Biochemist: This site on a bacterial zinc ribbon domain-containing protein mixes greasy side chains with histidines and charged groups. How can a 64-residue minibinder cover the former while giving the latter polar partners?

The target is: MGMSYEAICNDCGAKFTANEGGGFVFHLLHCDRCGAERAISFKEIGEPHLRYIKGLGVPYSGMTAEHDRHIQETYPGDPMDRDEYEAAVEQLCGQCECGGAYRFNAPPRCPECRSANLRKDPAARRICYD

The starting binder is: DRRGLLRLRRGFLEVIDHAIWQAEELEKAGASSPEESLRLLAKVTLKARRYFRREARRELRRAQ

The predicted pose of the binder on its target:
């Protein structure tokens, strides 16, 4: 489950909507240079996602738990660990238009100055997304 | 608001589409039968309906 919130850049004062975390059926990555967002669905990832779930040892989410257990019990593919899986996903995401790379561990960045030094606007609502 | 409800509808449909894809992949791999796939799809559909209905009610209360 992911979060959408209003961010304020501590370096330049810009306000913008930032998103962090994936949903039930997709991951959200950020470019490590400019902060651009890339959502990639598990269907788009394909077989590596099934192999990742097989190796996970717990359900990915409550929403998908029955299917996740079924994969873990019956899917014949070799399990893929987290580091291996995330590398495969990052490679599938390709290169950002700015020349950076999409990464699971990259933060949101200010669209005006590319700073990762952000704070959440305490007066604004957060939205959980799926 | 209306955008919130449309976002929830899209999320629900994406969960269902994902579940269908997963069932198809498991059947292709010999890891599921059509009967088991239908049972699992029905389970995900019920869970998704409960979740997204709850979120839709929450969105409508904000419009009040």
């Amino acid at each position: 489950m992911g979060m959408s919130y209003e961010a304020i850049c501590n370096d330049c004062g810009a306000k913008f909507t930032a998103n962090e975390g994936g949903g039930f059926v997709f991951h959200l990555l950020h470019c490590d240079r400019c902060g651009a967002e890339r959502a990639i669905s598990f269907k788009e990832i394909g077989e590596p996602h099934l192999r990742y779930i097989k190796g996970l040892g717990v359900p990915y989410s409550g929403m998908t738990a029955e299917h996740d257990r079924h994969i873990q019990e019956t899917y014949p593919g070799d399990p893929m660990d987290r580091d291996e899986y995330e590398a495969a996903v990052e490679q599938l995401c390709g290169q950002c238009e700015c020349g950076g790379a999409y990464r699971f561990n990259a933060p949101p960045r200010c669209p005006e100055c590319r700073s990762a030094n952000l704070r959440k606007d305490p007066a604004a609502r957060r939205i959980c997304y799926d | 608001d209306r955008r919130g409800l449309l976002r929830l509808r899209r999320g629900f449909l994406e969960v269902i589409d994902h579940a269908i894809w997963q069932a198809e992949e498991l059947e292709k791999a010999g890891a599921s039968s059509p009967e088991e796939s239908l049972r699992l799809l029905a389970k995900v559909t019920l869970k998704a309906r409960r979740y997204f209905r709850r979120e839709a009610r929450r969105e409508l209360r904000r419009a009040q």

Structural biologist: It lays two helices across the site. All structures and outcomes here are computed predictions, with no binding measurements behind them.

Biochemist: Are the binder mutations Leu26 to Ala and Ser32 to Pro likely to strengthen binding?

Structural biologist: No, they are predicted to weaken it greatly. Leu26, in the first helix, rests against the target's His70, Ile71 and Tyr75, whereas alanine only grazes His70. Pro32, in the loop, leans on that histidine, but binder Ala31 loses its backbone hydrogen bond to it. Either mutation could be responsible, and neither is kept.

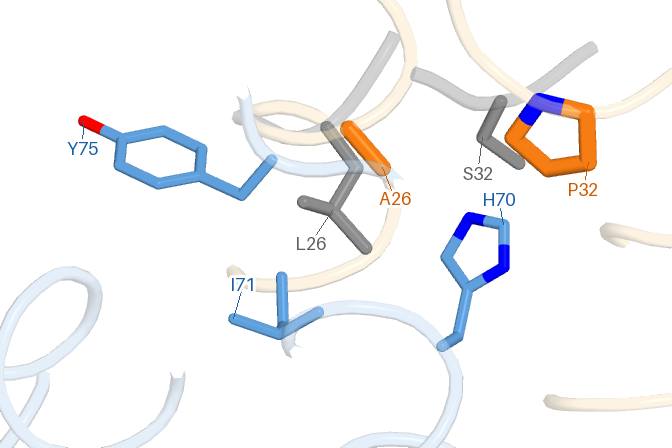
Leu26 to Ala and Ser32 to Pro, with old side chains gray, new ones orange, and target His70, Ile71 and Tyr75 blue. Each close-up shows one of several predicted models, with close polar atoms joined by dashes; the description keeps to bonds found in a majority of the models.

Biochemist: Pick the word for binding with Glu14 to Asp: stronger or weaker?

Structural biologist: Neither; it is predicted to be about equal. Both acids only brush the target's Val25 from the first helix, so shortening the side chain changes little. The starting binder stays.

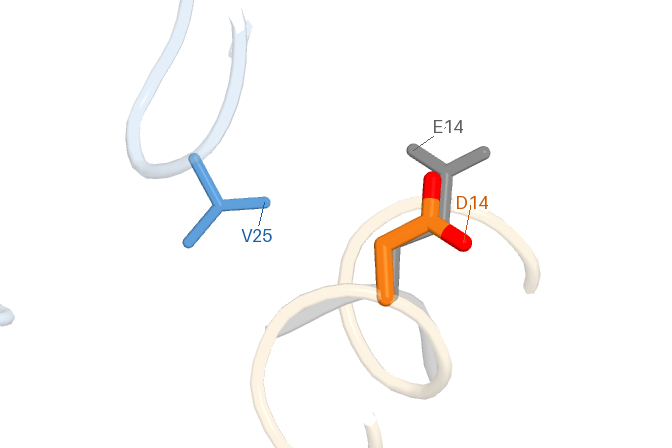
Glu14 to Asp beside target Val25.

Biochemist: Do Ser32 to Ala and Glu55 to Arg bring a gain of affinity?

Structural biologist: Yes, predicted affinity improves. Glu55, in the second helix, has no lasting partner, but arginine forms a salt bridge with the target's Asp130 and a hydrogen bond to its Cys128 backbone. Residue 32 still just skims target His70, and binder Gln22 leaves target Ile71. The new charge pairing seems the likelier cause, though it isn't isolated. Both mutations enter the best design so far, the baseline for comparison.

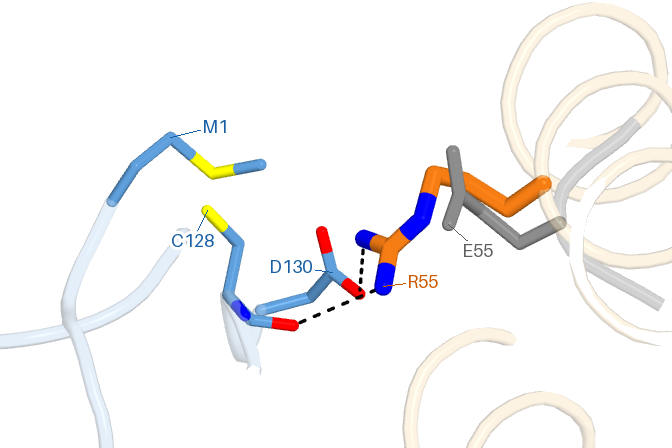
Glu55 to Arg with target Met1, Cys128 and Asp130.

Biochemist: What would you anticipate from Arg62 to Gln?

Structural biologist: Essentially no change in predicted binding. Arg62, near the second helix's end, lies close to the target's Arg125. Glutamine removes that like-charge pairing, while binder Val15 slips off target Phe24. The repulsion may cost little, and Arg62 stays.

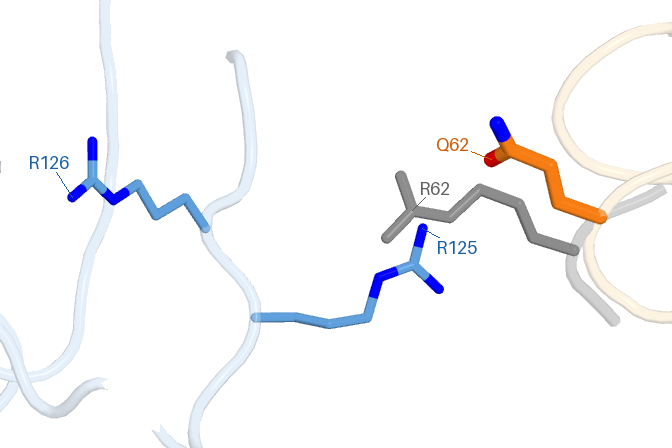
Arg62 to Gln near target Arg125 and Arg126.

Biochemist: Do Ala19 to Lys and Glu36 to Asn make the binder stickier?

Structural biologist: No, far less sticky in the prediction. Lys19, in the first helix, reaches target Thr64 and His67, and Asn36, in the second, hydrogen-bonds to target His70. However, binder Trp21 loses target Phe42 and Leu50, and binder Glu25 also loses that leucine. The new contacts may come at the expense of better ones, and the pair is dropped.

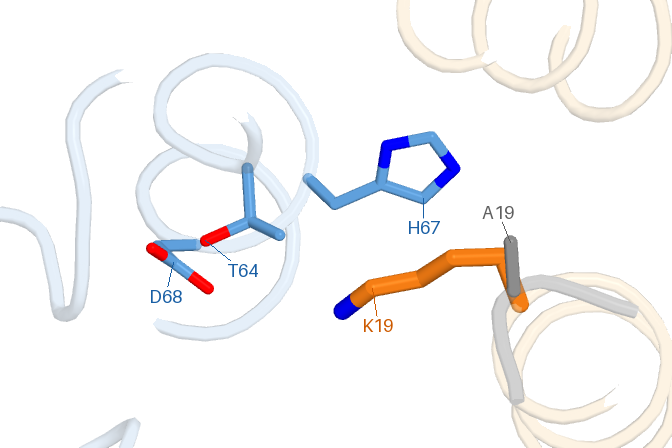
Ala19 to Lys with target Thr64, His67 and Asp68.

Biochemist: Might a design with Ala19 to Val and Leu26 to Val bind more poorly?

Structural biologist: Yes, poorer binding is expected. Val19 sits more fully against target His67 than alanine does, but Val26 keeps only target Ile71, giving up His70 and Tyr75. As with alanine at 26, this suggests that leucine's reach matters. Neither is kept.

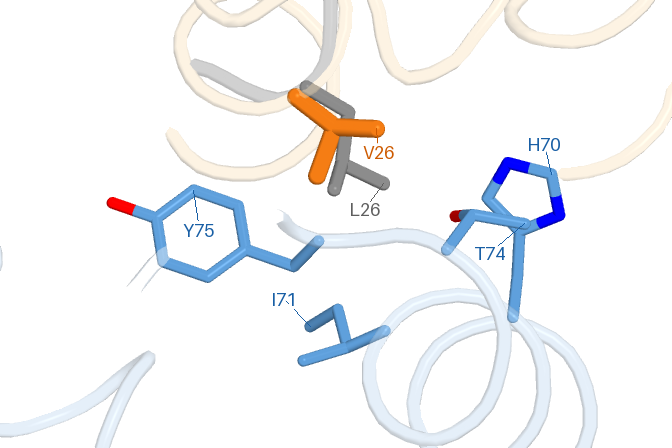
Leu26 to Val with target His70, Ile71, Thr74 and Tyr75.

Biochemist: Are Ala19 to Leu and Leu40 to Met likely to strengthen binding?

Structural biologist: No, they are predicted to weaken it. Leu19 hardly meets target His67 despite its bulk. Leu40, in the second helix, spans target Glu66, His67 and His70, while the more flexible methionine holds only His70. Binder Val15 also loses target Met63. Thinner packing may explain the decline, and both are discarded.

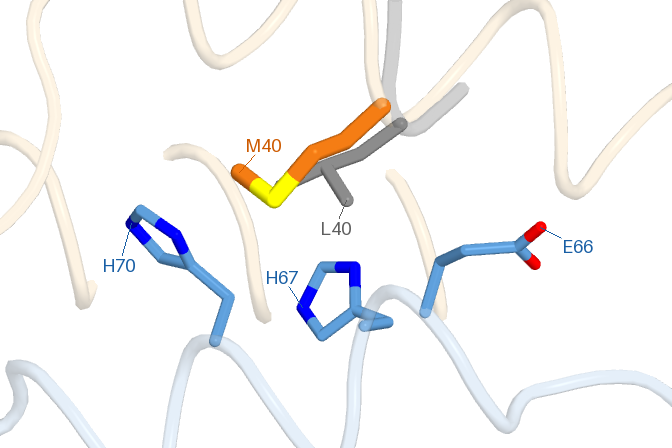
Leu40 to Met with target Glu66, His67 and His70.

Biochemist: Stronger or weaker with Ala48 to Asn and Arg62 to Ala?

Structural biologist: Weaker, by prediction. Ala48, in the second helix, sits against target Met63. Asparagine adds a hydrogen bond to that residue's backbone, but binder Val15 loses the methionine and binder Leu26 loses target Tyr75. Ala62 has no lasting contact. Since removing that charge with glutamine is neutral, I suspect position 48. Neither carries forward.

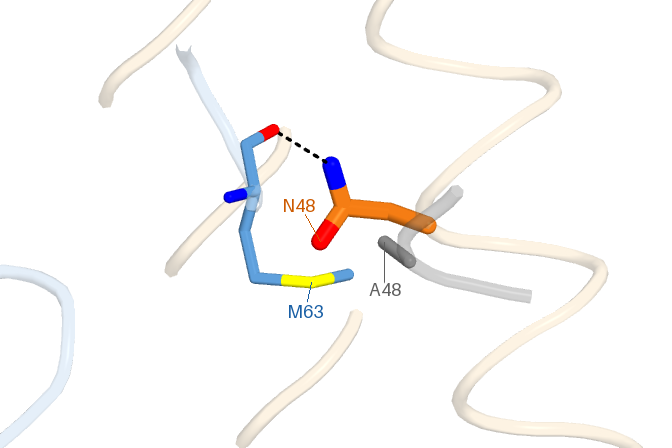
Ala48 to Asn beside target Met63.

Biochemist: Are Trp21 to Asp and Lys47 to Val a gain-of-affinity pair?

Structural biologist: No, they reduce modelled affinity. From the first helix, Trp21's broad ring covers target Phe42, Lys43, Gly46 and Leu50. Aspartate keeps only the lysine, gaining a salt bridge to it as binder Asp17 loses its own. In the second helix, Val47 still touches target Met63 but cannot reproduce Lys47's hydrogen bond to the target's Gly62 backbone or salt bridge with its Glu66. Both originals stay.

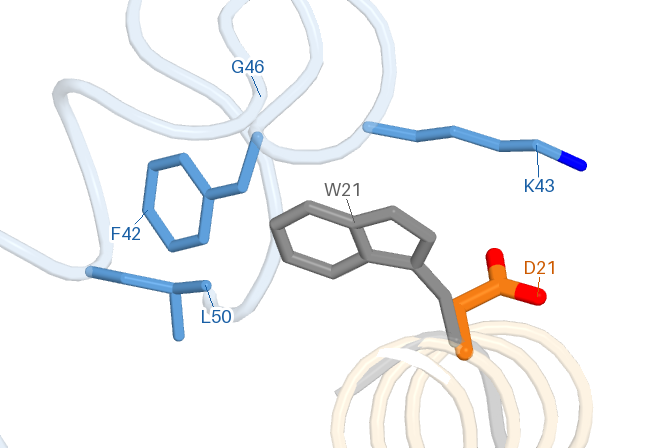
Trp21 to Asp with target Phe42, Lys43, Gly46 and Leu50.

Biochemist: What outcome would you anticipate for Ala48 to Arg alone?

Structural biologist: A large decline in predicted binding. Arginine hydrogen-bonds to the target's Met63 backbone, yet binder Val15 and Lys47 both lose that methionine, and binder Phe52 loses target Phe24. As with asparagine, a larger polar group seems to disturb the surrounding hydrophobic packing. Alanine stays.

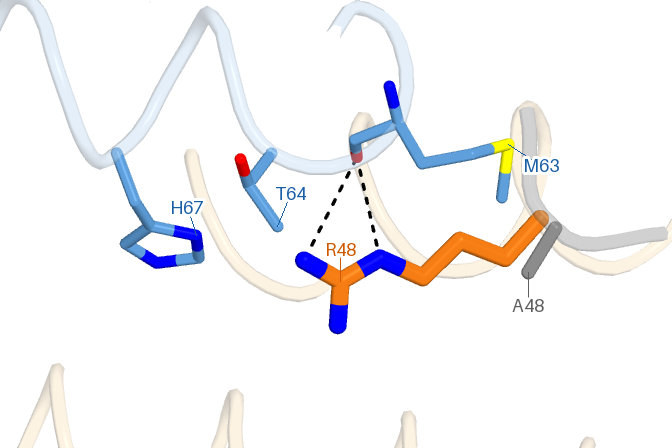
Ala48 to Arg with target Met63, Thr64 and His67.

Biochemist: Would Ala19 to Ile with Leu40 to Val make it stickier?

Structural biologist: No, it is modelled as less sticky. Ile19 settles on target His67, and Val40 retains leucine's partners. Elsewhere, binder Val15 loses target Phe24, and binder Ala31 loses its backbone hydrogen bond to target His70. The pair is dropped. Each design enlarging Ala19 fares worse, though always alongside another mutation.

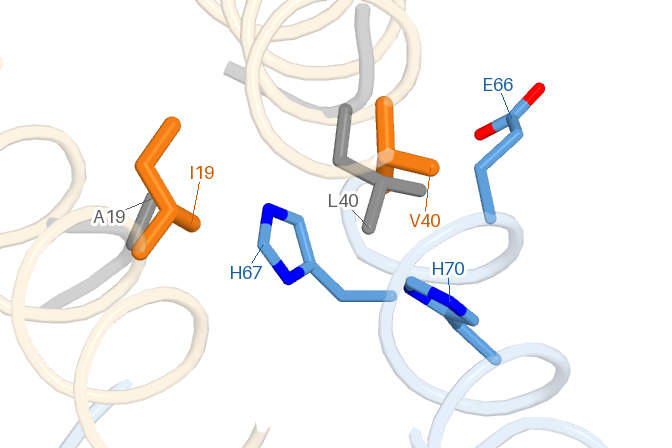
Leu40 to Val and Ala19 to Ile with target Glu66, His67 and His70.

Biochemist: Might His18 to Tyr with Ala31 to Lys bind more poorly?

Structural biologist: No, it is expected to bind better. In the first helix, Tyr18 keeps histidine's contacts with target Val25 and Phe42, adds His49 and Thr64, and hydrogen-bonds to His49. Binder Gln22 gains a hydrogen bond to target Asp68, and the binder's Ala19 backbone gains one to target His67. Lys31 keeps the loop's backbone bond to target His70 but loses the one to Thr74, and some packing on target Phe42 and Tyr75 goes. Tyrosine's longer, hydroxyl-tipped ring plausibly helps, but the credit belongs to the pair, which joins the best design so far.

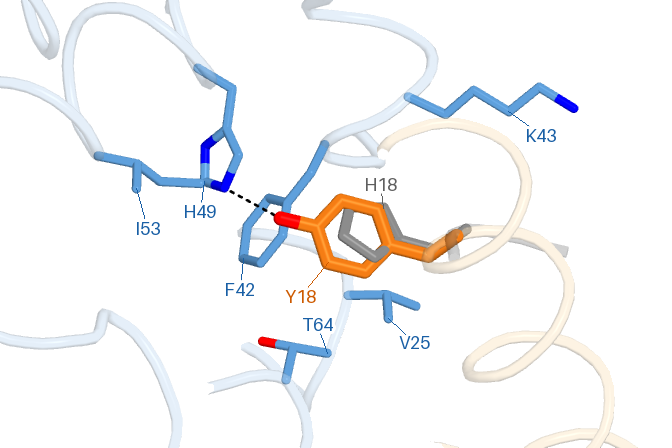
His18 to Tyr with target residues including Val25, Phe42, His49 and Thr64.

Biochemist: Are Asp17 to Arg and Arg62 to Lys likely to strengthen binding?

Structural biologist: No, weakening is predicted. Asp17, in the first helix, forms a salt bridge with target Lys43, which a positive arginine cannot replace. Lys62 loses touch with target Arg125. The missing bridge is a reasonable suspect, and neither mutation is kept.

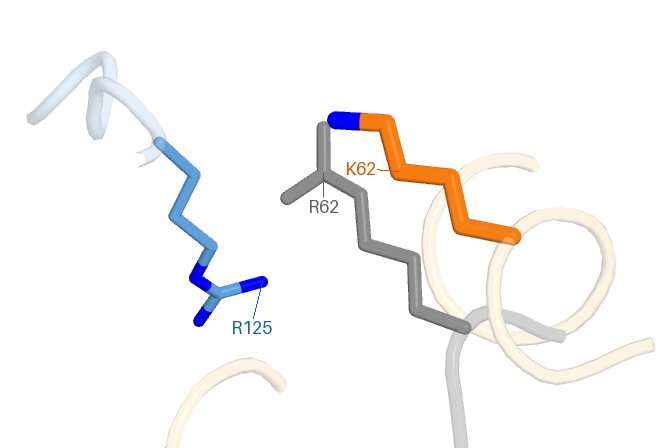
Arg62 to Lys near target Arg125.

Biochemist: Which word fits Glu25 to Leu with Lys47 to Arg: stronger or weaker?

Structural biologist: Much weaker, the prediction says. Leu25, in the first helix, lies against target Leu50 just as glutamate does. Arg47 preserves the charge but, like valine, loses the links to target Gly62 and Glu66, hinting that lysine's shape matters. Binder Gln22 also loses its bond to target Asp68. Both are set aside.

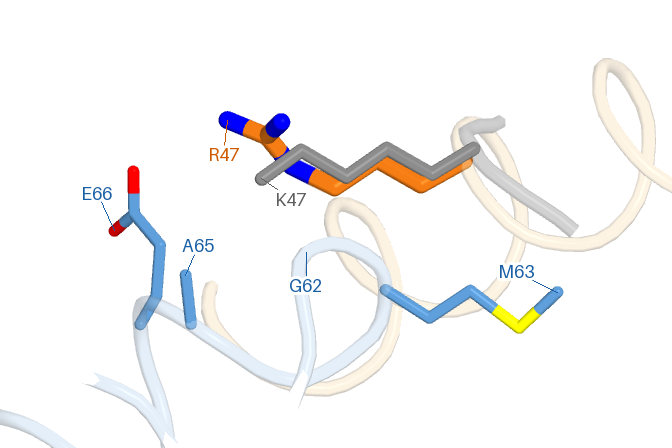
Lys47 to Arg with target Gly62, Met63, Ala65 and Glu66.

Biochemist: Do Asp17 to Asn and Val44 to Ile give a gain of affinity?

Structural biologist: No, computed affinity falls sharply. Neutral Asn17 forfeits the salt bridge with target Lys43. Ile44, in the second helix, touches target Thr64 and His67 as valine does, but binder Ala19 and Gln22 lose their hydrogen bonds. Lost charge, added bulk or both could be responsible, and the pair is dropped.

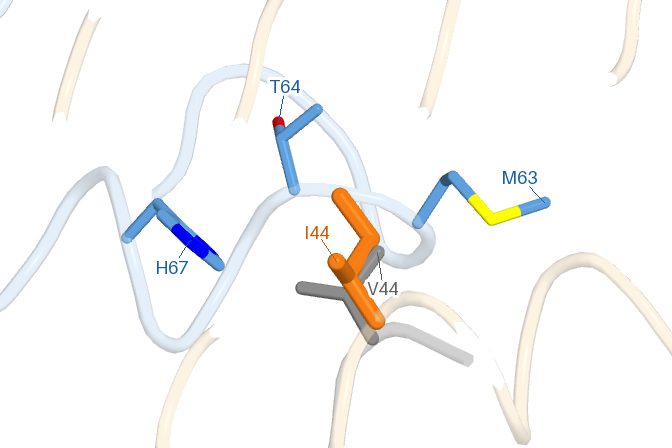
Val44 to Ile with target Met63, Thr64 and His67.

Biochemist: What would you expect from Gln22 to Glu with Phe52 to Met?

Structural biologist: A steep decline in predicted binding. In the first helix, Glu22 still lies on target His67 and Ile71, but puts a negative charge beside target Asp68, where the amide offers a hydrogen bond. In the second, Met52 loses the aromatic ring's contacts with target Phe24 and Asp130. Both changes look costly, and neither stays.

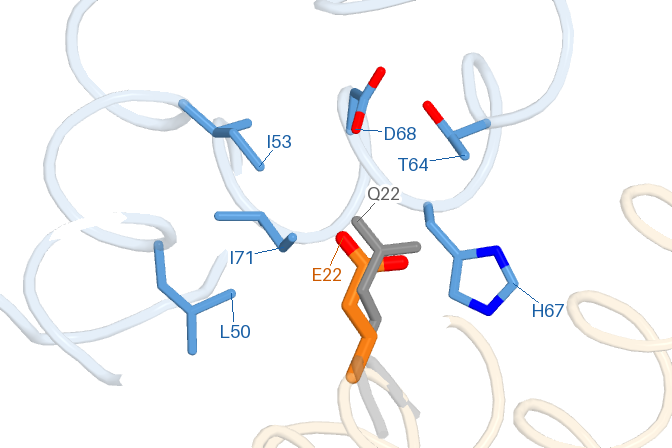
Gln22 to Glu with target residues including His67, Asp68 and Ile71.

Biochemist: Does Ala23 to Ser make the binder stickier?

Structural biologist: Yes, it is predicted to be stickier. Ala23, in the first helix, only grazes target His67, and serine's hydroxyl adds a hydrogen bond with little extra bulk. Binder Leu41 also replaces Val44 against that ring. Giving the histidine a polar partner probably explains the gain, and Ser23 joins the best design so far.

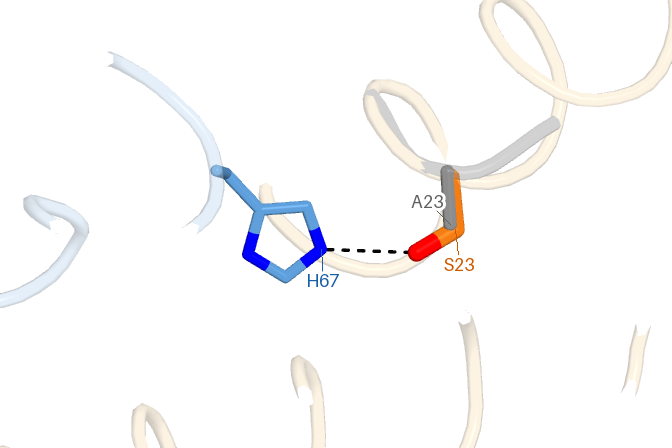
Ala23 to Ser beside target His67.

Biochemist: Might Gln22 to Val with Leu41 to Phe bind more poorly?

Structural biologist: Yes, far poorer binding is expected. Val22 keeps the packing on target His67 and Ile71 but, like glutamate, loses the hydrogen bond to Asp68. Phe41, in the second helix, scarcely meets target His67, where leucine rests, and binder Ala19 loses its backbone bond there. Both are discarded.

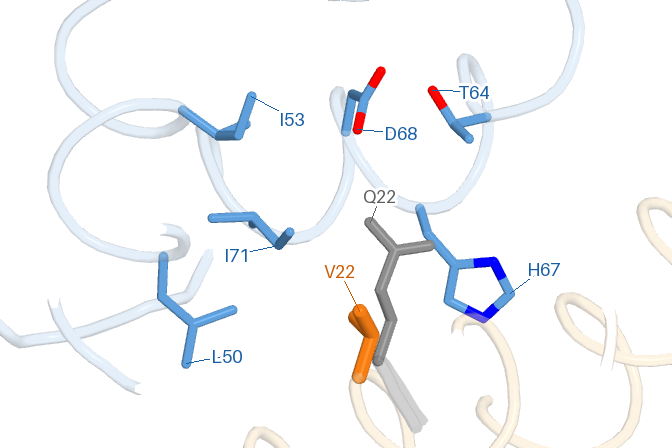
Gln22 to Val with target residues including His67, Asp68 and Ile71.

Biochemist: Is Arg9 to Leu likely to strengthen binding?

Structural biologist: No, it is predicted to be neutral. Neither side chain, early in the first helix, makes lasting contact with the target. Arg9 stays.

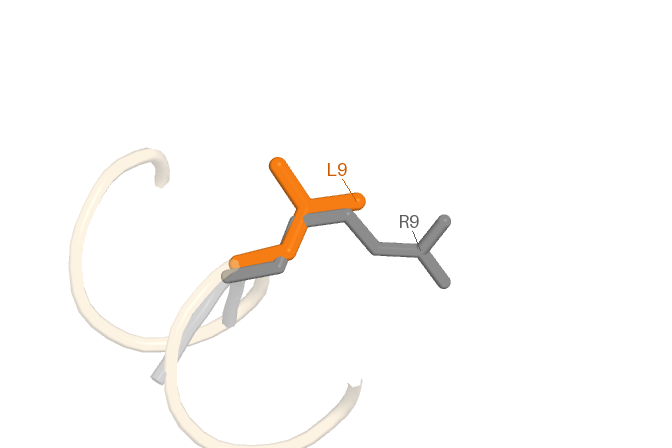
Arg9 to Leu, with no target residue near enough to draw.

Biochemist: Which design is best overall?

Structural biologist: The one combining His18 to Tyr, Ala23 to Ser, Ala31 to Lys, Ser32 to Ala and Glu55 to Arg. It is predicted to bind far better than the start, and its interface is modelled with confidence.

Its sequence is: DRRGLLRLRRGFLEVIDYAIWQSEELEKAGKASPEESLRLLAKVTLKARRYFRRRARRELRRAQ

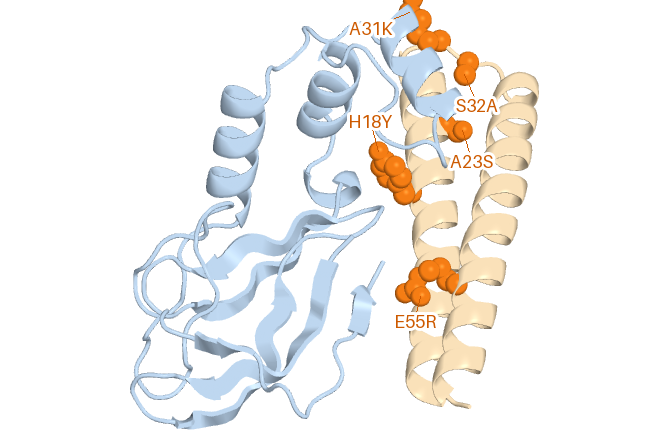
The final complex, with the target pale blue, the binder pale orange and side chains that differ from the start as orange spheres.

Biochemist: So what does this target want from a binder?

Structural biologist: The predictions favor hydrophobic packing with well-placed polar partners. On the binder's first helix, that means an acid at 17 for target Lys43, tyrosine at 18 reaching target His49, a broad aromatic at 21 over target Leu50, an amide at 22 for target Asp68, a small hydroxyl at 23 for target His67, and leucine at 26 against target His70 and Ile71.

On the second helix, they favor leucines at 40 and 41 and valine at 44 along the target's Thr64 to His67 stretch, lysine at 47 for the target's Gly62 backbone, and arginine at 55 for target Asp130. Binder Val15, Tyr51 and Phe52 cover target Phe24 and Met63, with a small Ala48 beside them.

The evidence is cleanest for Ser23 and Ala48, where single mutations isolate the effect; the rest is inferred from paired mutations or contacts alone. The predictions argue against bulk at binder positions 19 and 48, shorter side chains at 26, an acid facing target Asp68, and any new hydrogen bond that costs the packing around it.